Interviewer: The target is serine O-acetyltransferase from Segatella copri, possibly just one domain of it: MYKNQFGPGLYIMHYGTIVVNPLCRIGINCNINADVNIGMGGSIIGNDCYISPGVKIVKPVHIGNHVVIGANAVVTKDIPDDCMVVGIPAKIIKRFDHNIQQWVKV

The starting binder is a nanobody, numbered sequentially along its chain: QVQLQESGGGLVQAGGSLRLSCAVSGITISRYNMYWYRQAPGKQRELVAIILINGTLLYADSAKGRFTISRDNTKNTVYLQMDNLKPEDTAVYYCNAHNNDGDYWGQGTQVTVSS

A model of the two together, with the target as the first chain:
């Protein structure tokens, strides 16, 4: 069922329930923690994402590359590349600035 | 067809309470994630509260401690109890039902909180 949903390099850091809707597609080098639910309607998640414990993705969304989703965040909208999001609903709190190689507050 | 009908909105003074109802027909709410959203003039629609199929309750940070989502599966109805209302809560409130099969929205009910 979930074969071929994930690109290479998936890392599951902790024991716990992880639920991924079979319509979802997740790129390479993603970290998915415990108690994550990537729910109904089929989301697309890019490469090099970090999905913290307890995250709920409750709408079909497009999440870009190099995205960090903070613990217990609830995602209802698309997230661009190079964003860090937290909260309920998830909101962008930092963007990665490639010129200085640092996360910068928005 | 599928209908979500919100009611219970109105004008209320700051510090007051309102209870919104979302009566649903054409689908069984126990098979859907159920949401309340709101939209203030000039702003994007934002999440307020969720009750997931499994009964898990999730609240937006702006609503925590003041709002309570619940459902009555026998009446096929979802509720939003809103306490300690603030002028910032003024918005049109929408009920939403979502699963793999569909995404359904109500027409909304206006809540106006006067200072």
């Amino acid at each position: 069922m979930y074969k071929n949903q994930f690109g290479p390099g998936l890392y599951i850091m902790h024991y716990g329930t992880i639920v991924v809707n079979p319509l979802c597609r997740i790129g390479i080098n993603c970290n998915i923690n415990a108690d994550v639910n990537i729910g109904m309607g089929g989301s697309i998640i890019g490469n090099d994402c970090y999905i913290s414990p307890g995250v709920k993705i409750v709408k079909p969304v497009h999440i870009g590359n190099h995205v960090v989703i903070g613990a217990n965040a609830v995602v209802t909208k698309d997230i661009p590349d190079d964003c860090m999001v937290v909260g309920i609903p998830a909101k962008i709190i930092k963007r990665f600035d490639h010129n200085i190689q640092q996360w910068v507050k928005v | 067809q599928v209908q979500l009908q919100e009611s219970g909105g109105g004008l209320v003074q700051a510090g007051g309470s309102l209870r919104l109802s979302c009566a649903v027909s054409g689908i069984t709410i126990s098979r859907y994630n159920m949401y309340w959203y709101r939209q203030a003039p000039g702003k994007q629609r934002e999440l307020v509260a969720i009750i997931l199929i499994n009964g898990t309750l999730l609240y937006a940070d702006s609503a925590k401690g003041r709002f309570t989502i619940s459902r009555d599966n026998t009446k096929n109805t979802v509720y939003l109890q809103m306490d300690n209302l603030k002028p910032e809560d003024t918005a049109v409130y929408y009920c939403n039902a979502h699963n793999n099969d569909g995404d359904y929205w109500g027409q909304g009910t206006q809540v106006t909180v006067s200072s």

How does it sit?

Designer: Its CDRs and some framework residues meet a largely loop-built surface around the target's Met40, Val58 and Lys59, while binder Asp61 hydrogen-bonds to the backbone of target Ile88. All structures and effects here are computed predictions, not measurements.

Interviewer: The first round is Leu58Phe, in CDR2. The leucine rests against the target's Lys56 and Val74.

Designer: Predicted affinity decreases sharply, and no reliable pose emerges. The ring may be too bulky here.

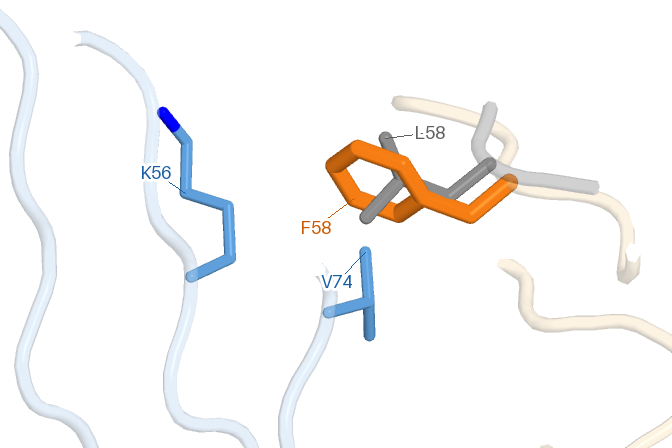
Leu58Phe beside target Lys56 and Val74, with the old side chain gray, the new one orange and target residues blue. Only one of the repeated predictions is pictured each time, with dashes for its possible hydrogen bonds; only those that persist from model to model count as bonds in the text.

Interviewer: What about Tyr35Trp with Asn96Trp? In CDR1, Tyr35 lies against target Val58 and Lys59 and hydrogen-bonds to the Val58 backbone. Asn96, in CDR3, hydrogen-bonds to that lysine.

Designer: They bring a large decrease in predicted affinity, leaving the placement uncertain. Two tryptophans could crowd the lysine.

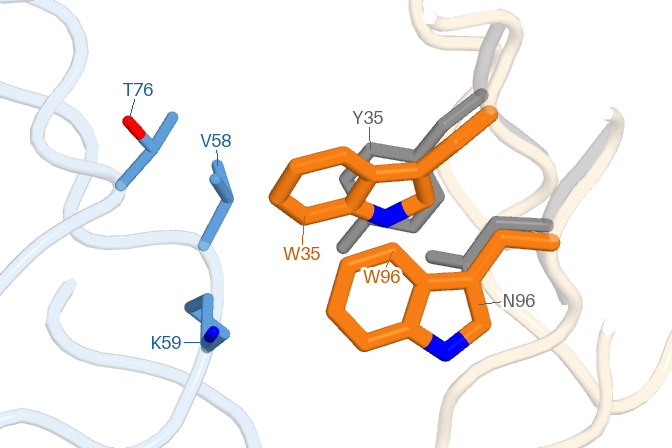
Tyr35Trp and Asn96Trp with target Val58, Lys59 and Thr76.

Interviewer: And Leu58Gln, at the contact with target Lys56 and Val74?

Designer: Predicted affinity decreases steeply, without a trustworthy pose. Taken with the phenylalanine, this suggests that both leucine's shape and its nonpolar character matter.

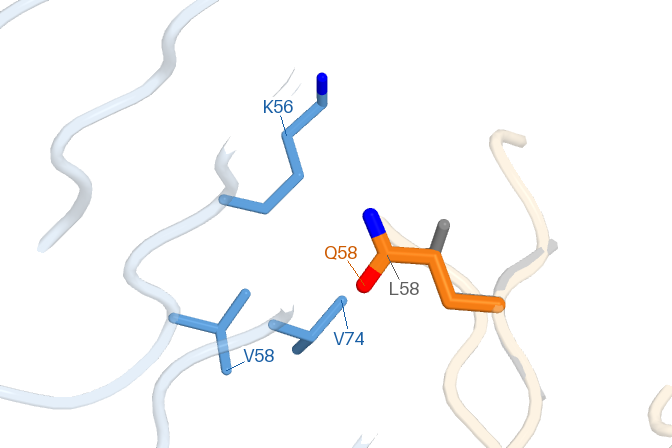
Leu58Gln, overlaid on the earlier pose, with target Lys56, Val58 and Val74.

Interviewer: In CDR3, Asn100 touches target Met40 and hydrogen-bonds to Asn21 and the Gly41 backbone. What does Asn100Tyr do?

Designer: It greatly decreases predicted affinity, and the binder has no convincing position. A long aromatic probably cannot reproduce those close polar contacts.

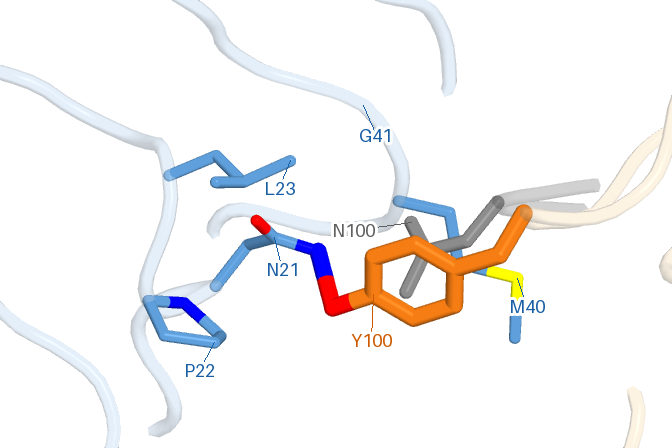
Asn100Tyr with target Asn21, Pro22, Leu23, Met40 and Gly41.

Interviewer: Take Ile50Thr with Asp103Ala. Ile50 in CDR2 leans on target Val58, and Asp103 in CDR3 forms a salt bridge with target Lys59.

Designer: Predicted affinity decreases heavily, and the pose is unresolved. The pair removes nonpolar surface and a charge, so either could be responsible.

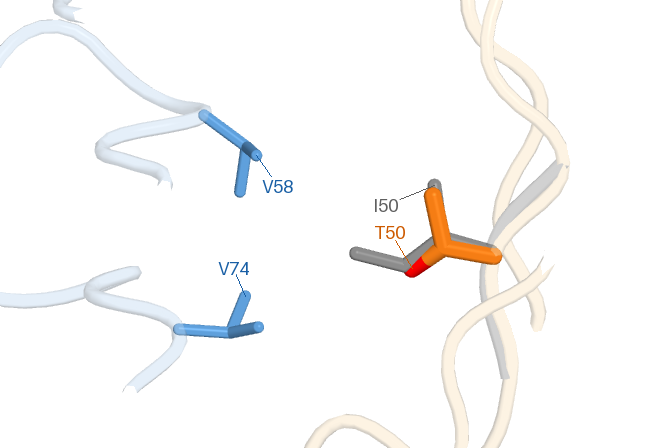
Ile50Thr, overlaid on the earlier pose, with target Val58 and Val74.

Interviewer: How about Ile53Ala with Leu58Phe? In CDR2, Ile53 touches target Met40, and Leu58 meets Lys56 and Val74.

Designer: The decrease in predicted affinity is large, with no dependable pose. Leu58Phe does that alone, so we learn little about the alanine.

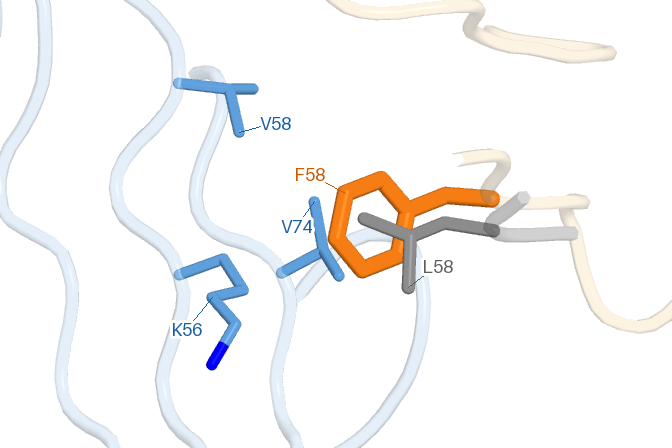
Leu58Phe with target Lys56, Val58 and Val74.

Interviewer: And Ile50Val, shortening the side chain against target Val58?

Designer: Predicted affinity decreases sharply, and no clear placement appears. Isoleucine's extra carbon may be needed to reach the target in this design.

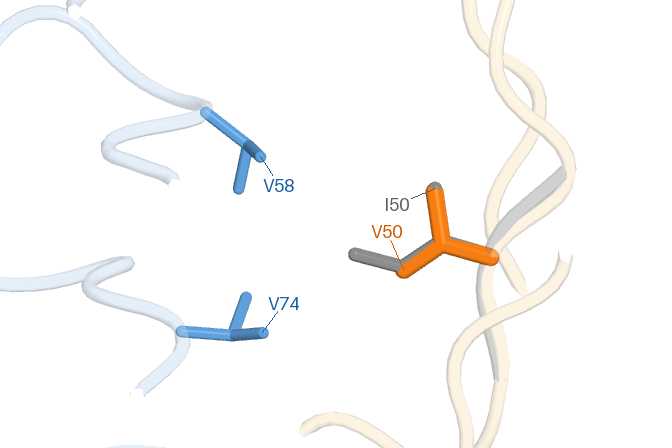
Ile50Val, overlaid on the earlier pose, with target Val58 and Val74.

Interviewer: Consider His98Asp with Asn100Pro. In CDR3, His98 sits against target Met40 and Lys59, while Asn100 engages Asn21, Met40 and Gly41.

Designer: Together they decrease predicted affinity greatly, leaving the pose in doubt. A charge beside the methionine could be costly, as could proline's constraint on the loop.

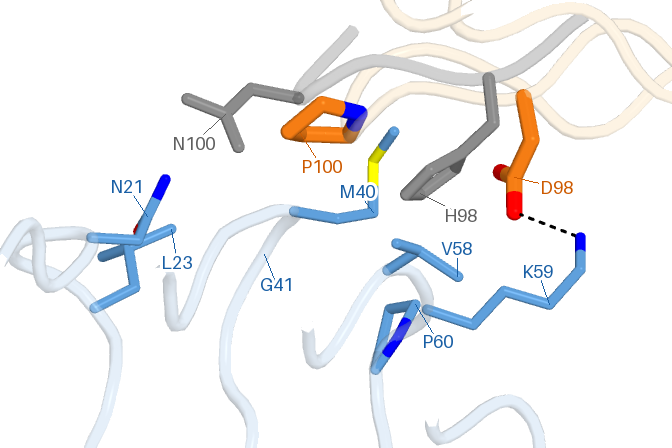
His98Asp and Asn100Pro with the target's Asn21, Met40, Gly41, Lys59 and nearby residues.

Interviewer: What about His98Phe, at that contact with target Met40 and Lys59?

Designer: Predicted affinity increases greatly, and this becomes the reference. The ring lies against the target's Met40 and Pro60, also near Gly41 and Lys59. A nonpolar side chain probably suits that surface better, even though binder Asn100 loses its hydrogen bond to Asn21.

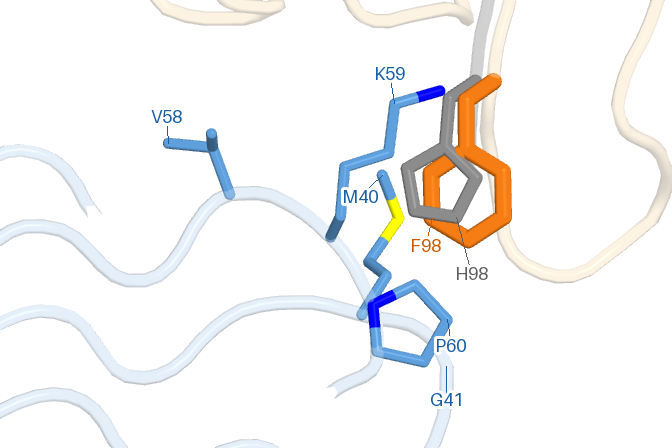
His98Phe with target Met40, Gly41, Val58, Lys59 and Pro60.

Interviewer: Then Tyr35Phe with Tyr59Ala? Tyr35 contacts target Val58 and Lys59, with its hydrogen bond to the Val58 backbone. The binder's Tyr59, in CDR2, only grazes target Ile88.

Designer: Predicted affinity increases, so both edits join the reference. Phe35 keeps the packing without the hydrogen bond, and Ala59 stays marginal. The hydroxyl looks dispensable, but the contacts don't explain the gain or show which edit supplies it.

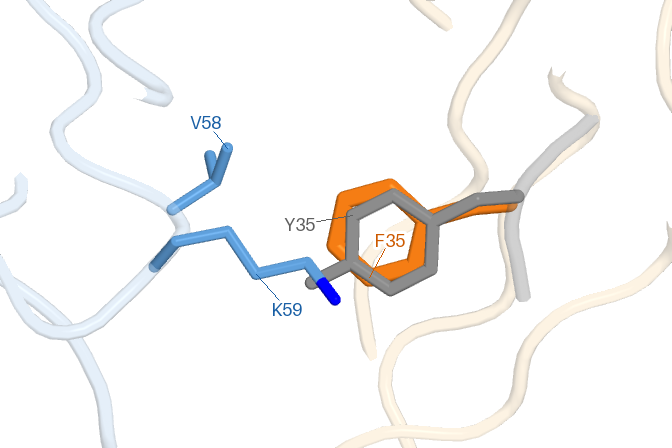
Tyr35Phe with target Val58 and Lys59.

Interviewer: How do Leu52Val and Phe98Gln fare? Leu52, in CDR2, brushes target Lys56 and Val58. Phe98 covers target Met40, Gly41, Lys59 and Pro60.

Designer: They decrease predicted affinity. Val52 remains peripheral. Gln98 touches Lys59 and Pro60 and hydrogen-bonds to the lysine, but leaves Met40 and Gly41. Binder Asn33 gains a hydrogen bond to the target's Val58 backbone, while binder Leu58 loses Val74. The new bonds may not repay the lost nonpolar contact.

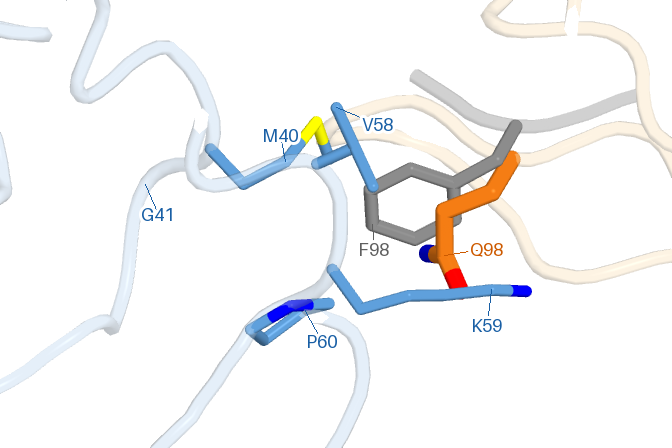
Phe98Gln with target Met40, Gly41, Val58, Lys59 and Pro60.

Interviewer: And Phe35Ile with Leu52Glu? Phe35 rests on target Val58 and Lys59, which leaves Leu52 skimming Lys56 and Val58.

Designer: Predicted affinity decreases substantially. Glu52 forms a salt bridge with Lys56, but Ile35 hardly reaches Lys59. Framework contacts appear at target Thr76 and Lys77, while contacts with Val74 and Gly41 disappear. Perhaps the binder shifts without the ring.

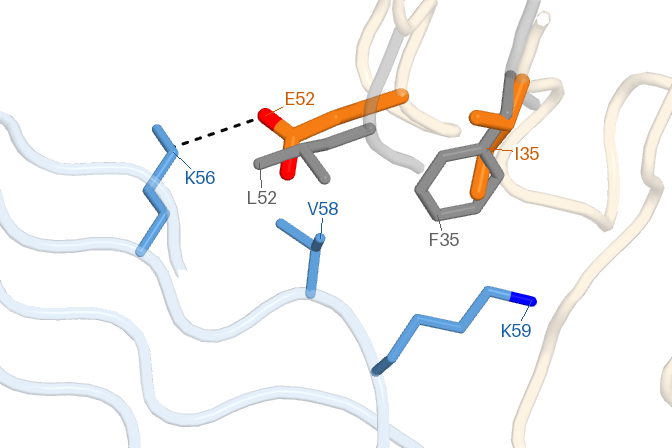
Phe35Ile and Leu52Glu with target Lys56, Val58 and Lys59.

Interviewer: What of Phe35Tyr with Phe98Asp? Both rings touch target Lys59, with Phe35 also on Val58, and Phe98 on Met40, Gly41 and Pro60.

Designer: A large decrease in predicted affinity follows. Tyr35 regains its hydrogen bond and Asp98 forms a salt bridge with Lys59, but binder Ile50, Leu58 and Asn100 lose their packing on the target. Since an earlier reference accommodates Tyr35, aspartate on this nonpolar patch is the likelier cause.

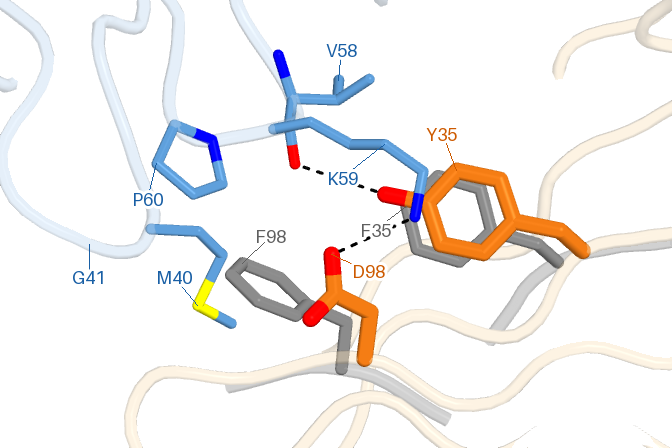
Phe98Asp and Phe35Tyr with target Met40, Gly41, Val58, Lys59 and Pro60.

Interviewer: Suppose Phe35Tyr comes with Asn100Pro. Phe35 meets target Val58 and Lys59, and Asn100 touches Met40 and hydrogen-bonds to the Gly41 backbone.

Designer: Predicted affinity decreases markedly. Tyr35 hydrogen-bonds to Val58 but packs only against Lys59, and Pro100 keeps Met40 without the Gly41 bond. Binder Asn33 and Leu52 gain contacts, while Phe98 leaves Gly41 and Asp103 loses its salt bridge. Proline may distort CDR3.

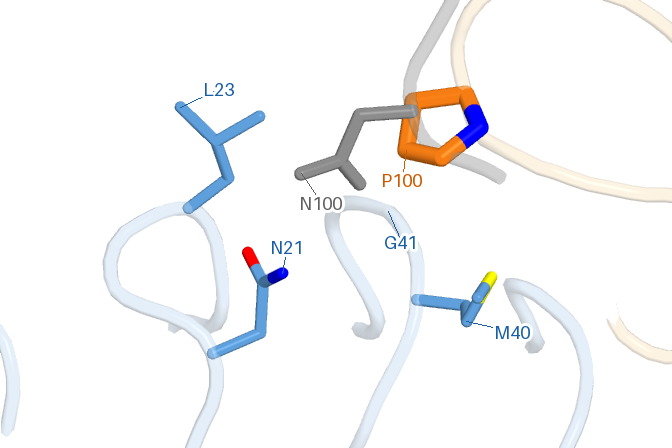
Asn100Pro with target Asn21, Leu23, Met40 and Gly41.

Interviewer: And Phe35Gln with Leu52Asp? These replace the ring on target Val58 and Lys59 and the light touch on Lys56 and Val58.

Designer: The pair decreases predicted affinity severely, with no credible pose. Both edits put polar groups near the target's valine, which probably favors nonpolar neighbors.

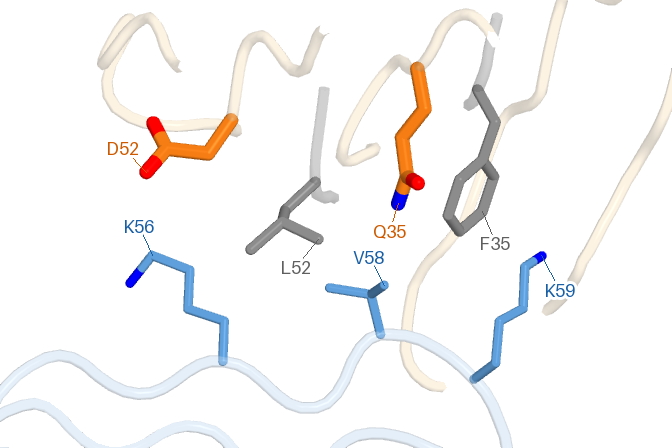
Phe35Gln and Leu52Asp with target Lys56, Val58 and Lys59.

Interviewer: What about Phe98Val with Asn100Asp? Phe98 spans target Met40, Gly41, Lys59 and Pro60, and Asn100 contacts Met40 and the Gly41 backbone.

Designer: Predicted affinity increases, making this the reference. Val98 rests on Lys59 alone, and Asp100 hydrogen-bonds to both Asn21 and the Gly41 backbone. Binder Asn33 and Leu52 now engage target Val58, and Tyr37 hydrogen-bonds to Lys59, although Ile50's packing and Asp103's salt bridge go. A smaller nonpolar residue and a short polar one may let the binder reseat, but neither edit can be credited alone.

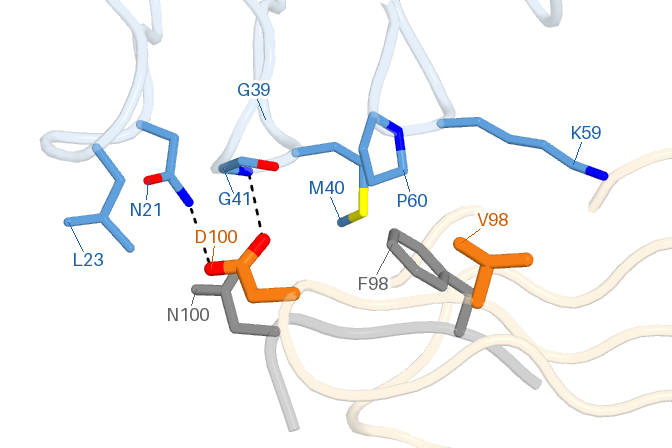
Asn100Asp and Phe98Val with the target's Asn21, Met40, Gly41, Lys59 and nearby residues.

Interviewer: Which design is best overall?

Designer: That one, carrying Tyr35Phe, Tyr59Ala, His98Val and Asn100Asp. Its predicted affinity is far above the start's, and its interface is modelled with confidence. Its sequence is: QVQLQESGGGLVQAGGSLRLSCAVSGITISRYNMFWYRQAPGKQRELVAIILINGTLLAADSAKGRFTISRDNTKNTVYLQMDNLKPEDTAVYYCNAVNDDGDYWGQGTQVTVSS

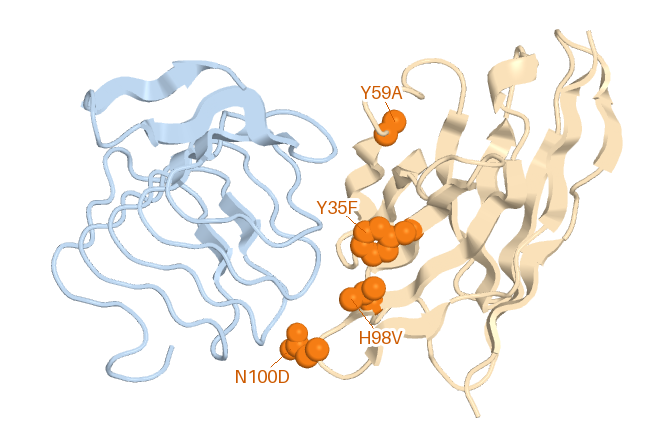
The final complex, with the target pale blue, the binder pale orange and side chains that differ from the start as orange spheres.

Interviewer: So what does this target want from a binder?

Designer: The predictions favor nonpolar packing around the target's Val58 and Lys59, supported by hydrogen bonds. On the binder, that means phenylalanine at 35, phenylalanine or valine at 98, and leucine at 58 against target Val74. Position 100 suits a short polar side chain facing target Asn21 and Gly41. Binder Tyr37 and Asn96 hydrogen-bond to the lysine, Asn33 to the Val58 backbone, and Asp61 to the Ile88 backbone.

They disfavor phenylalanine or glutamine at binder position 58, tyrosine at 100 and, at least in the starting design, shortening Ile50. On evidence from paired edits, they also argue against losing the ring at 35, adding tryptophans at 35 and 96, and placing aspartate or glutamine at 98 or proline at 100. New salt bridges to the target's lysines do not make up for lost packing in these models.